The target was a DUF7079 domain-containing protein from Xanthomonadaceae, with the sequence: MPAPAPERRQVWQAMSALYLDTDIDNEVLSRVAEELARSPYPLDELQRILRQEVHPVLVANLYSVAPVWDGFDPRWLEEAITAHLRRPWPMRWWRGRAMRSHAVILWHRLIRRIAAARRRLNHAHAHAH

The starting design was a 63-residue minibinder: MSKYKLSKRVENIRRLFKEVLGKEEMEKIEKLAEKKAKNEEEFAFFLLIFMDAYYEAKERRKQ

Predicted structure:
């Protein structure tokens, strides 16, 4: 399989902030949403990336005793997600089911912020000319 | 009022679930998790599992 696009790796890193052992407040949600807004992916693909790529990998860390508070290592994150995606479909599906409601709730907190940030970016671009 | 301390990571999740489940259901979930847990790690584990299950059940009743 080809290496993941840099834009997809950037989305993975941005979403990973929501799984850190630090306070996740409205400022963090807005910052993550702004990063996601700059990505080339439509909202439904961003939702799929969260549910199917990031959450299944990082949900396991919710049960870990080794907290991550200053950021997930980018190389580790890429390797872990890539390894997950190479798993057979039934295992990928099963791993994605753990704490699924958390991913749903996170997405509900992000979707309006992403859309609003994209409208601002599109508005600013139109007014540049 | 749980006697167990939660990590910041789990606290963030608890806050999000409390907003959607409400105080009453959250207190029931915490009591159940505390009853089953033998230590802080088990409390966090059961709390996470129960919050997830209660949310799914609540969402199904809406549909």

The site comprised an acidic target loop (Asp21 to Asp25), a largely hydrophobic stretch (Asn61 to Pro67) and a mostly helical segment (Arg97 to Arg109). The binder engaged it through helices 1 and 3. All structures and binding effects were computed, and would require experiments to confirm. Each variant was compared with the working design, the best obtained up to that point. Residues belong to the binder unless identified as the target's.

## Variant 1

Binding was evaluated for I13V, which was predicted to help greatly. In helix 1, valine retained isoleucine's contacts with target Leu62 and His102, while binder Leu48 gained contact with target Leu62. The smaller side chain may have let the surfaces settle closer together. This became the working design.

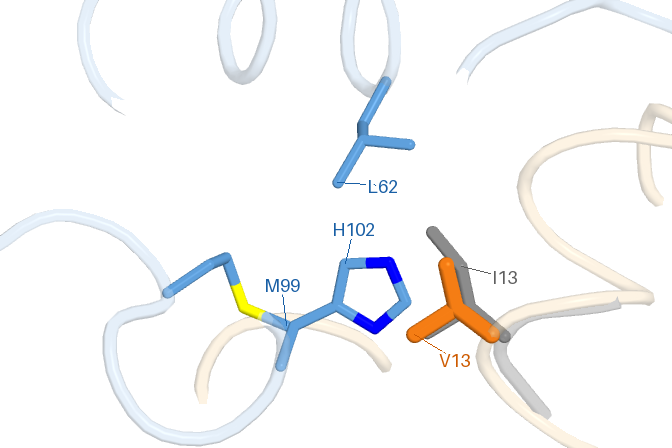
I13V is shown beside target Leu62, Met99 and His102, with the old side chain gray, the new one orange and target residues blue. The close-ups each come from a single predicted structure, whose polar contacts are dashed; the discussion ignores those that don't recur across predictions.

## Variant 2

Checked in silico, L16V/F45Y/L48F looked like a major downgrade. Leu16 had rested against target Leu106 and Arg109, Phe45 against target Tyr63, and Leu48 against target Leu62, Tyr63 and Met99. No reliable complex was obtained. Reshaping these largely hydrophobic contacts may have spoiled the fit, although no single substitution could be blamed.

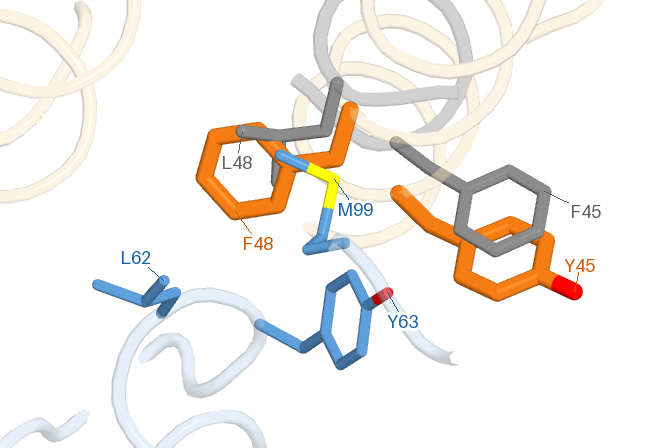
L48F and F45Y are shown with target Leu62, Tyr63 and Met99.

## Variant 3

The R15V/L48W/Y55F variant was predicted to bind far more weakly than the working design, and could not be placed with confidence. Arg15 had formed a salt bridge with target Asp23 and a hydrogen bond to the backbone of target Ile24, neither possible for a valine side chain. Tryptophan may also have crowded position 48, while Tyr55, which had contacted target Ser101 and Ile105, lost its hydroxyl.

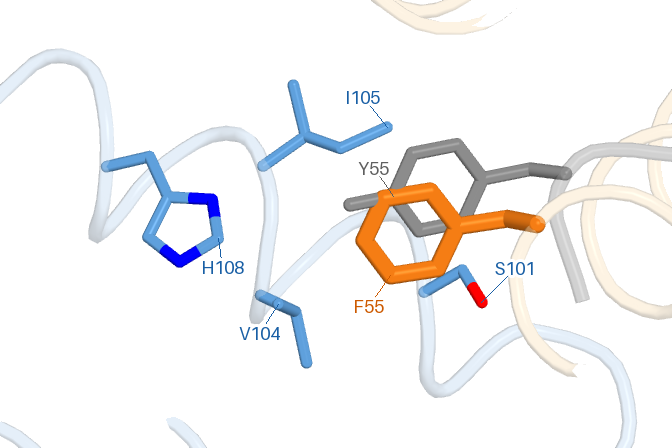
Y55F is shown with target Ser101, Val104, Ile105 and His108.

## Variant 4

The E19Y substitution reduced predicted affinity. Glu19 in helix 1 had formed a salt bridge with target Arg109, whereas tyrosine only lay against it. Leu16 gained contact with target Ile105, but Arg15 lost its hydrogen bond to target Ile24. Aromatic packing appeared to be a poor exchange for charge pairing.

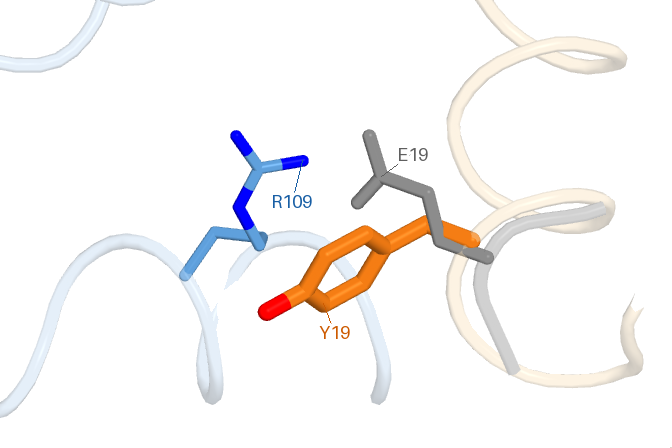
E19Y is shown with target Arg109.

## Variant 5

Binding was evaluated for R15V/Y55L, which hurt it severely in the model and left the binding mode uncertain. Valine removed the charged group that had engaged target Asp23 and Ile24, and leucine replaced the ring lying on target Ser101 and Ile105. Either loss could have contributed.

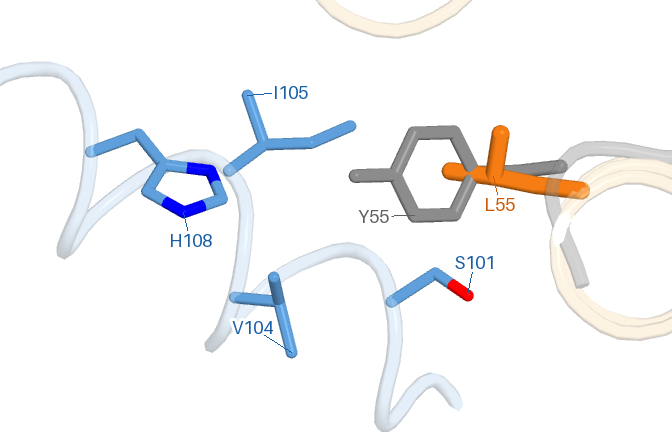
Y55L is shown with target Ser101, Val104, Ile105 and His108.

## Variant 6

In silico, K8V/R15L looked like a downgrade. Val8 kept the backbone hydrogen bond to target Asp21 but no longer reached target Asp23, and Leu15 made no consistent contact. Removing two positive charges beside the acidic loop probably outweighed a new salt bridge between Glu56 and target Arg100.

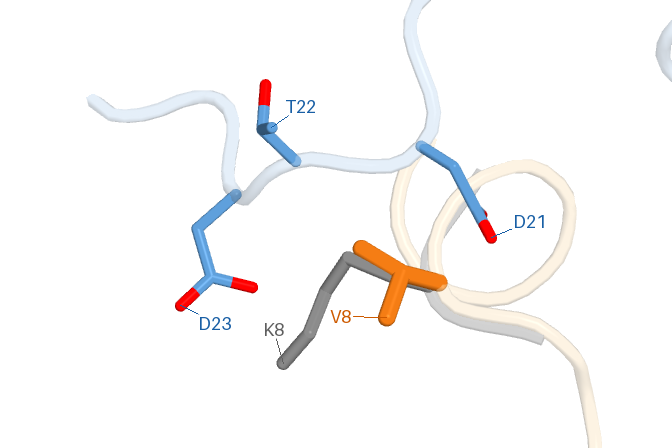
K8V is shown with target Asp21, Thr22 and Asp23.

## Variant 7

The V13H/D52Q variant was computed to be a much weaker binder, with no dependable bound arrangement. Histidine may have been too bulky for valine's place against target Leu62 and His102. In helix 3, the longer, neutral glutamine may have disrupted the hydrogen bonds from Asp52 to target Ser101.

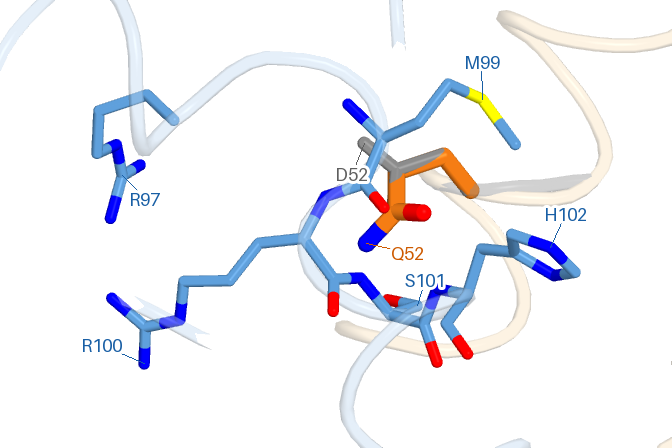
D52Q is overlaid on the earlier design's pose, beside target Arg97, Met99, Arg100 and Ser101.

## Variant 8

The D52L substitution sharply reduced predicted affinity, and no reliable complex emerged. Asp52 had touched target Met99 and hydrogen-bonded to both the backbone and side chain of target Ser101. Leucine is similar in size but nonpolar, suggesting that the carboxylate was an important anchor.

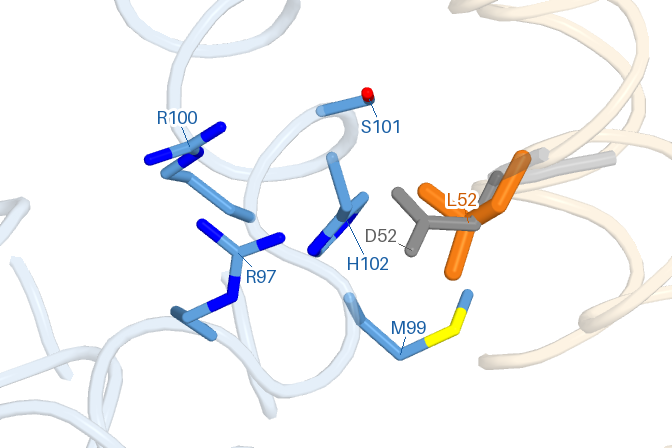
D52L is shown with target Arg97, Met99, Arg100 and Ser101.

## Variant 9

Binding was evaluated for R15F, which was predicted to hurt it. Phenylalanine replaced arginine's polar links to target Asp23 and Ile24 with no lasting contact. Lys8 also lost its backbone hydrogen bond to target Asp21, and Glu41 its contact with target Val65, although Arg9 gained a hydrogen bond to target Ala66. The acidic loop appeared to favor a positive charge at position 15.

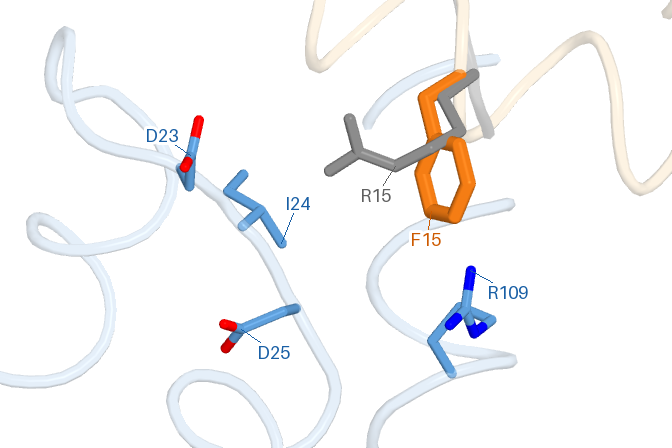
R15F is shown with target Asp23, Ile24, Asp25 and Arg109.

## Variant 10

Checked computationally, K8Q/N12L looked like a large step down, and its position on the target was unresolved. Lys8 had lain along target Asp21 to Asp23, and Asn12 had hydrogen-bonded to the backbone of target Thr22 and Ile24. Glutamine lacks the charge and leucine the side-chain amide, so either may have loosened the hold on this loop.

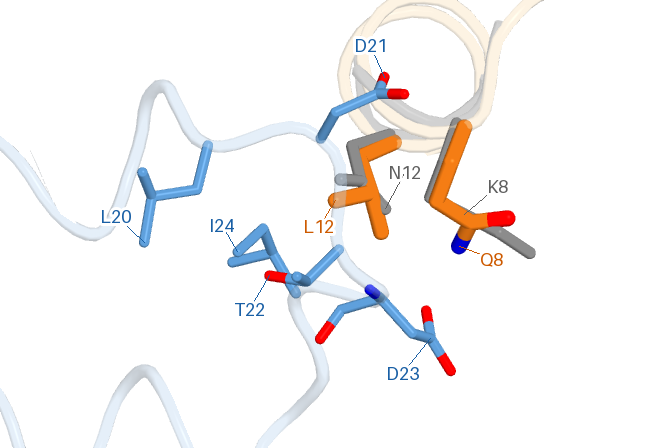
K8Q/N12L is overlaid on the earlier design's pose, beside target Leu20 to Ile24.

## Variant 11

The F45W variant was about equal to the working design in predicted binding. Tryptophan in helix 3 met target Tyr63 as phenylalanine had, and its larger ring found no new partner. Phe45 was retained.

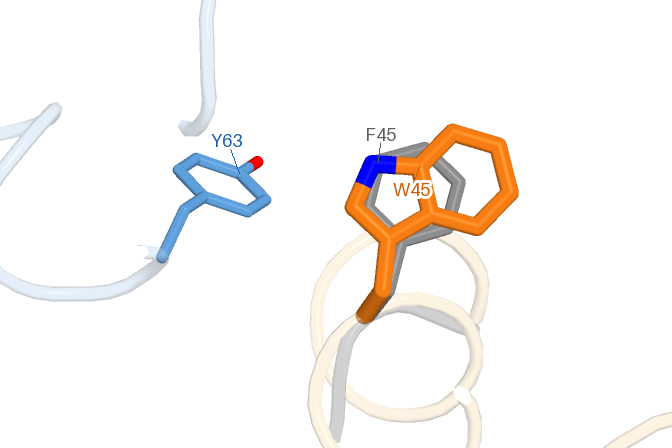
F45W is shown with target Tyr63.

## Variant 12

The M51A substitution greatly reduced modelled affinity and gave no trustworthy placement. Met51 in helix 3 had made no consistent target contact, so the interface did not explain the result. It may have supported the binder's own fold.

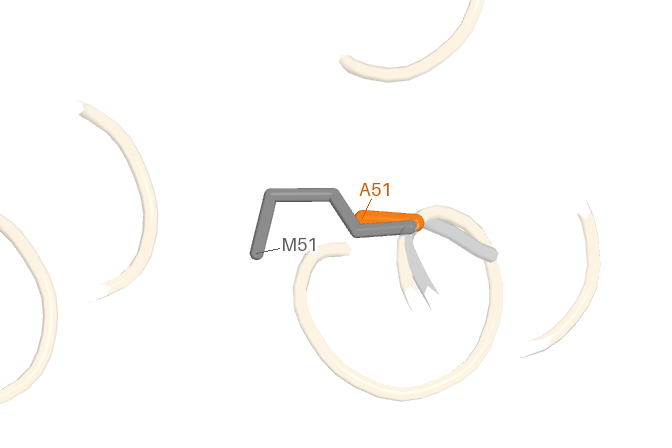
M51A is shown with no target residue near enough to draw.

## Variant 13

Binding was evaluated for E41H/F45W/D52L, which was predicted to impair it severely. The original residues had contacted target Val65, Tyr63 and Ser101, respectively, but the variant could not be reliably positioned. Because D52L alone had been highly damaging and F45W neutral, losing Asp52 was probably sufficient. The effect of His41 remained unknown.

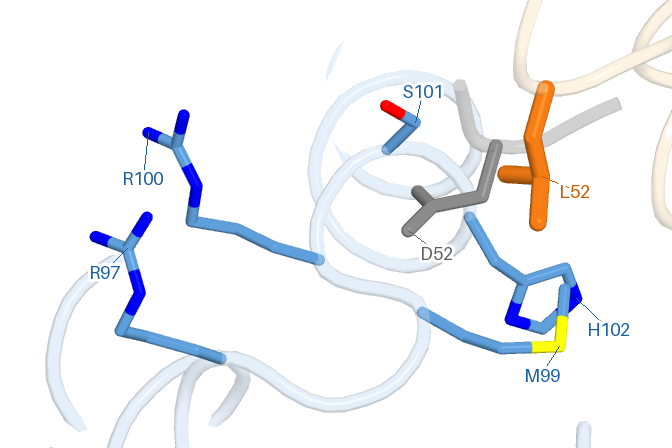
D52L is shown beside target Arg97 and Met99 to His102.

## Variant 14

Checked in silico, S7P/F17H looked like an upgrade. His17 in helix 1 kept phenylalanine's contacts with target Ser101, His102 and Ile105, gave up target Met99, and added a hydrogen bond to target Ser101. Loop residue 7 only grazed target Asp21 before and after. Glu56 gained a salt bridge with target Arg100, while Leu16 lost contact with target Leu106 and the Asp52 backbone lost its hydrogen bond to target Ser101.

A ring capable of hydrogen bonding may have suited this partly polar patch, or proline may have stiffened the binder's loop. Both substitutions were carried forward.

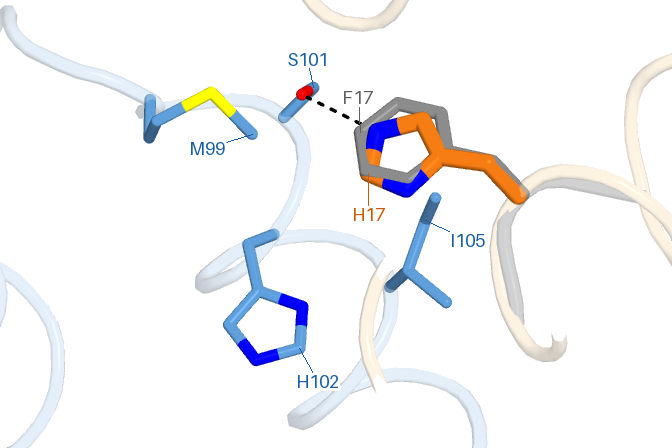
F17H is shown with target Met99, Ser101, His102 and Ile105.

## Variant 15

The E41P variant differed little from the working design in computed binding and was not retained. Proline in helix 3 lost glutamate's contact with target Val65, suggesting that this contact was dispensable. Shifts elsewhere, including new Arg9 contacts with target Leu62 and Pro67, may also have compensated.

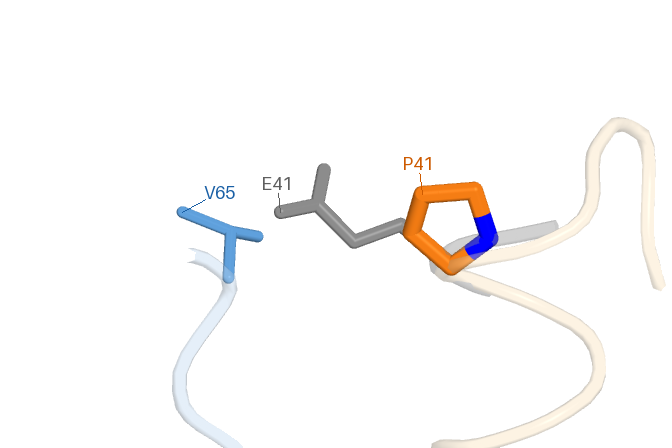
E41P is shown with target Val65.

## Variant 16

The R9K/V13A/E41M substitutions enhanced predicted affinity. Lys9 in helix 1 preserved arginine's salt bridge with target Asp21 and its hydrogen bonds to the backbone of target Asn61 and Ser64, and also reached the backbone of target Ala66. Ala13 lost contact with target Leu62 and only brushed target His102, while Met41 touched target Val65 as glutamate had. Leu16 gained contacts with target Ile105 and Leu106.

Further trimming at position 13 may have helped helix 1 settle, but the three effects were not separated. All three entered the working design.

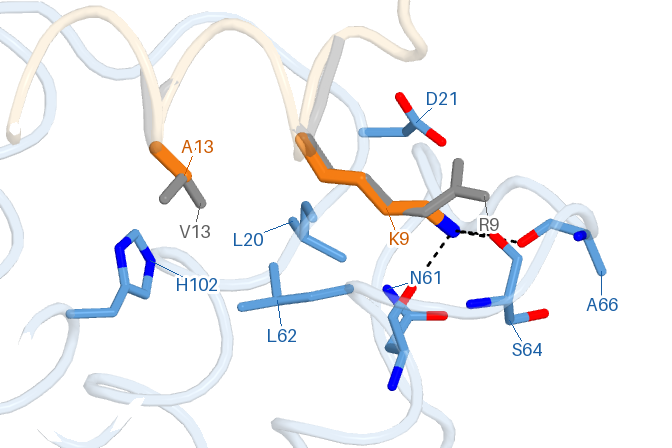
R9K and V13A are shown with target Asp21, Asn61, Leu62, Ser64, Ala66 and His102.

## Variant 17

Binding was evaluated for P7S/V20A, which neither helped nor hurt appreciably in the model. Residue 7 stayed at the fringe of target Asp21, and Ala20 in helix 1 kept valine's contact with target Ile105, although Lys9 lost its salt bridge. The tolerated return to serine hinted that His17 mattered more than Pro7 in variant 14. The working design was unchanged.

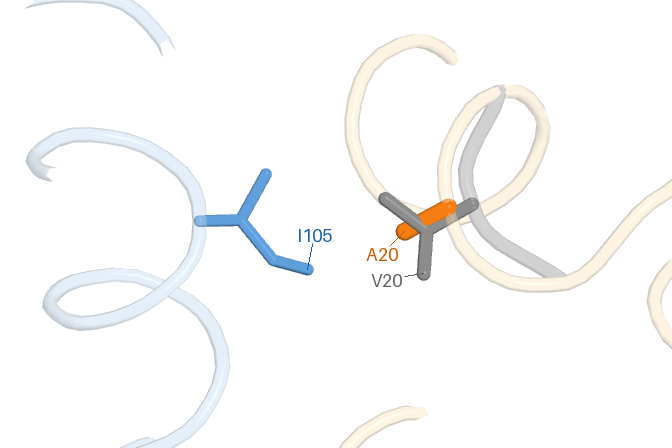
V20A is shown with target Ile105.

## Final design and target preferences

Variant 16 was the best design overall. It differed from the start by S7P/R9K/I13A/F17H/E41M and was predicted to bind far better, with a confidently modelled interface.

Its sequence was: MSKYKLPKKVENARRLHKEVLGKEEMEKIEKLAEKKAKNEMEFAFFLLIFMDAYYEAKERRKQ

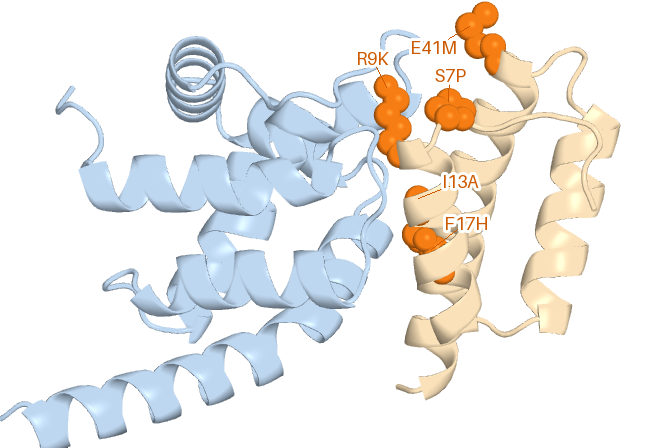
The final complex is shown with the target pale blue, the binder pale orange and the substituted side chains as orange spheres.

Along the target's acidic loop, the predictions favored positive side chains at binder positions 8, 9 and 15 and a hydrogen-bonding amide at 12. Against the target's helical segment, they favored carboxylates at 19, facing target Arg109, and at 52, facing target Ser101 and, in the final design, target Arg97. Leu16, Leu48, Tyr55 and an aromatic residue at 45 supplied packing. The better designs had a small residue at 13, and the best also had histidine at 17.

Positions 7, 20 and 41 appeared tolerant. The predictions argued against hydrophobic replacements for Arg15, Glu19 or Asp52 and against truncating Met51. Aromatic residues at 48 also looked unfavorable, although they were tested only alongside other substitutions.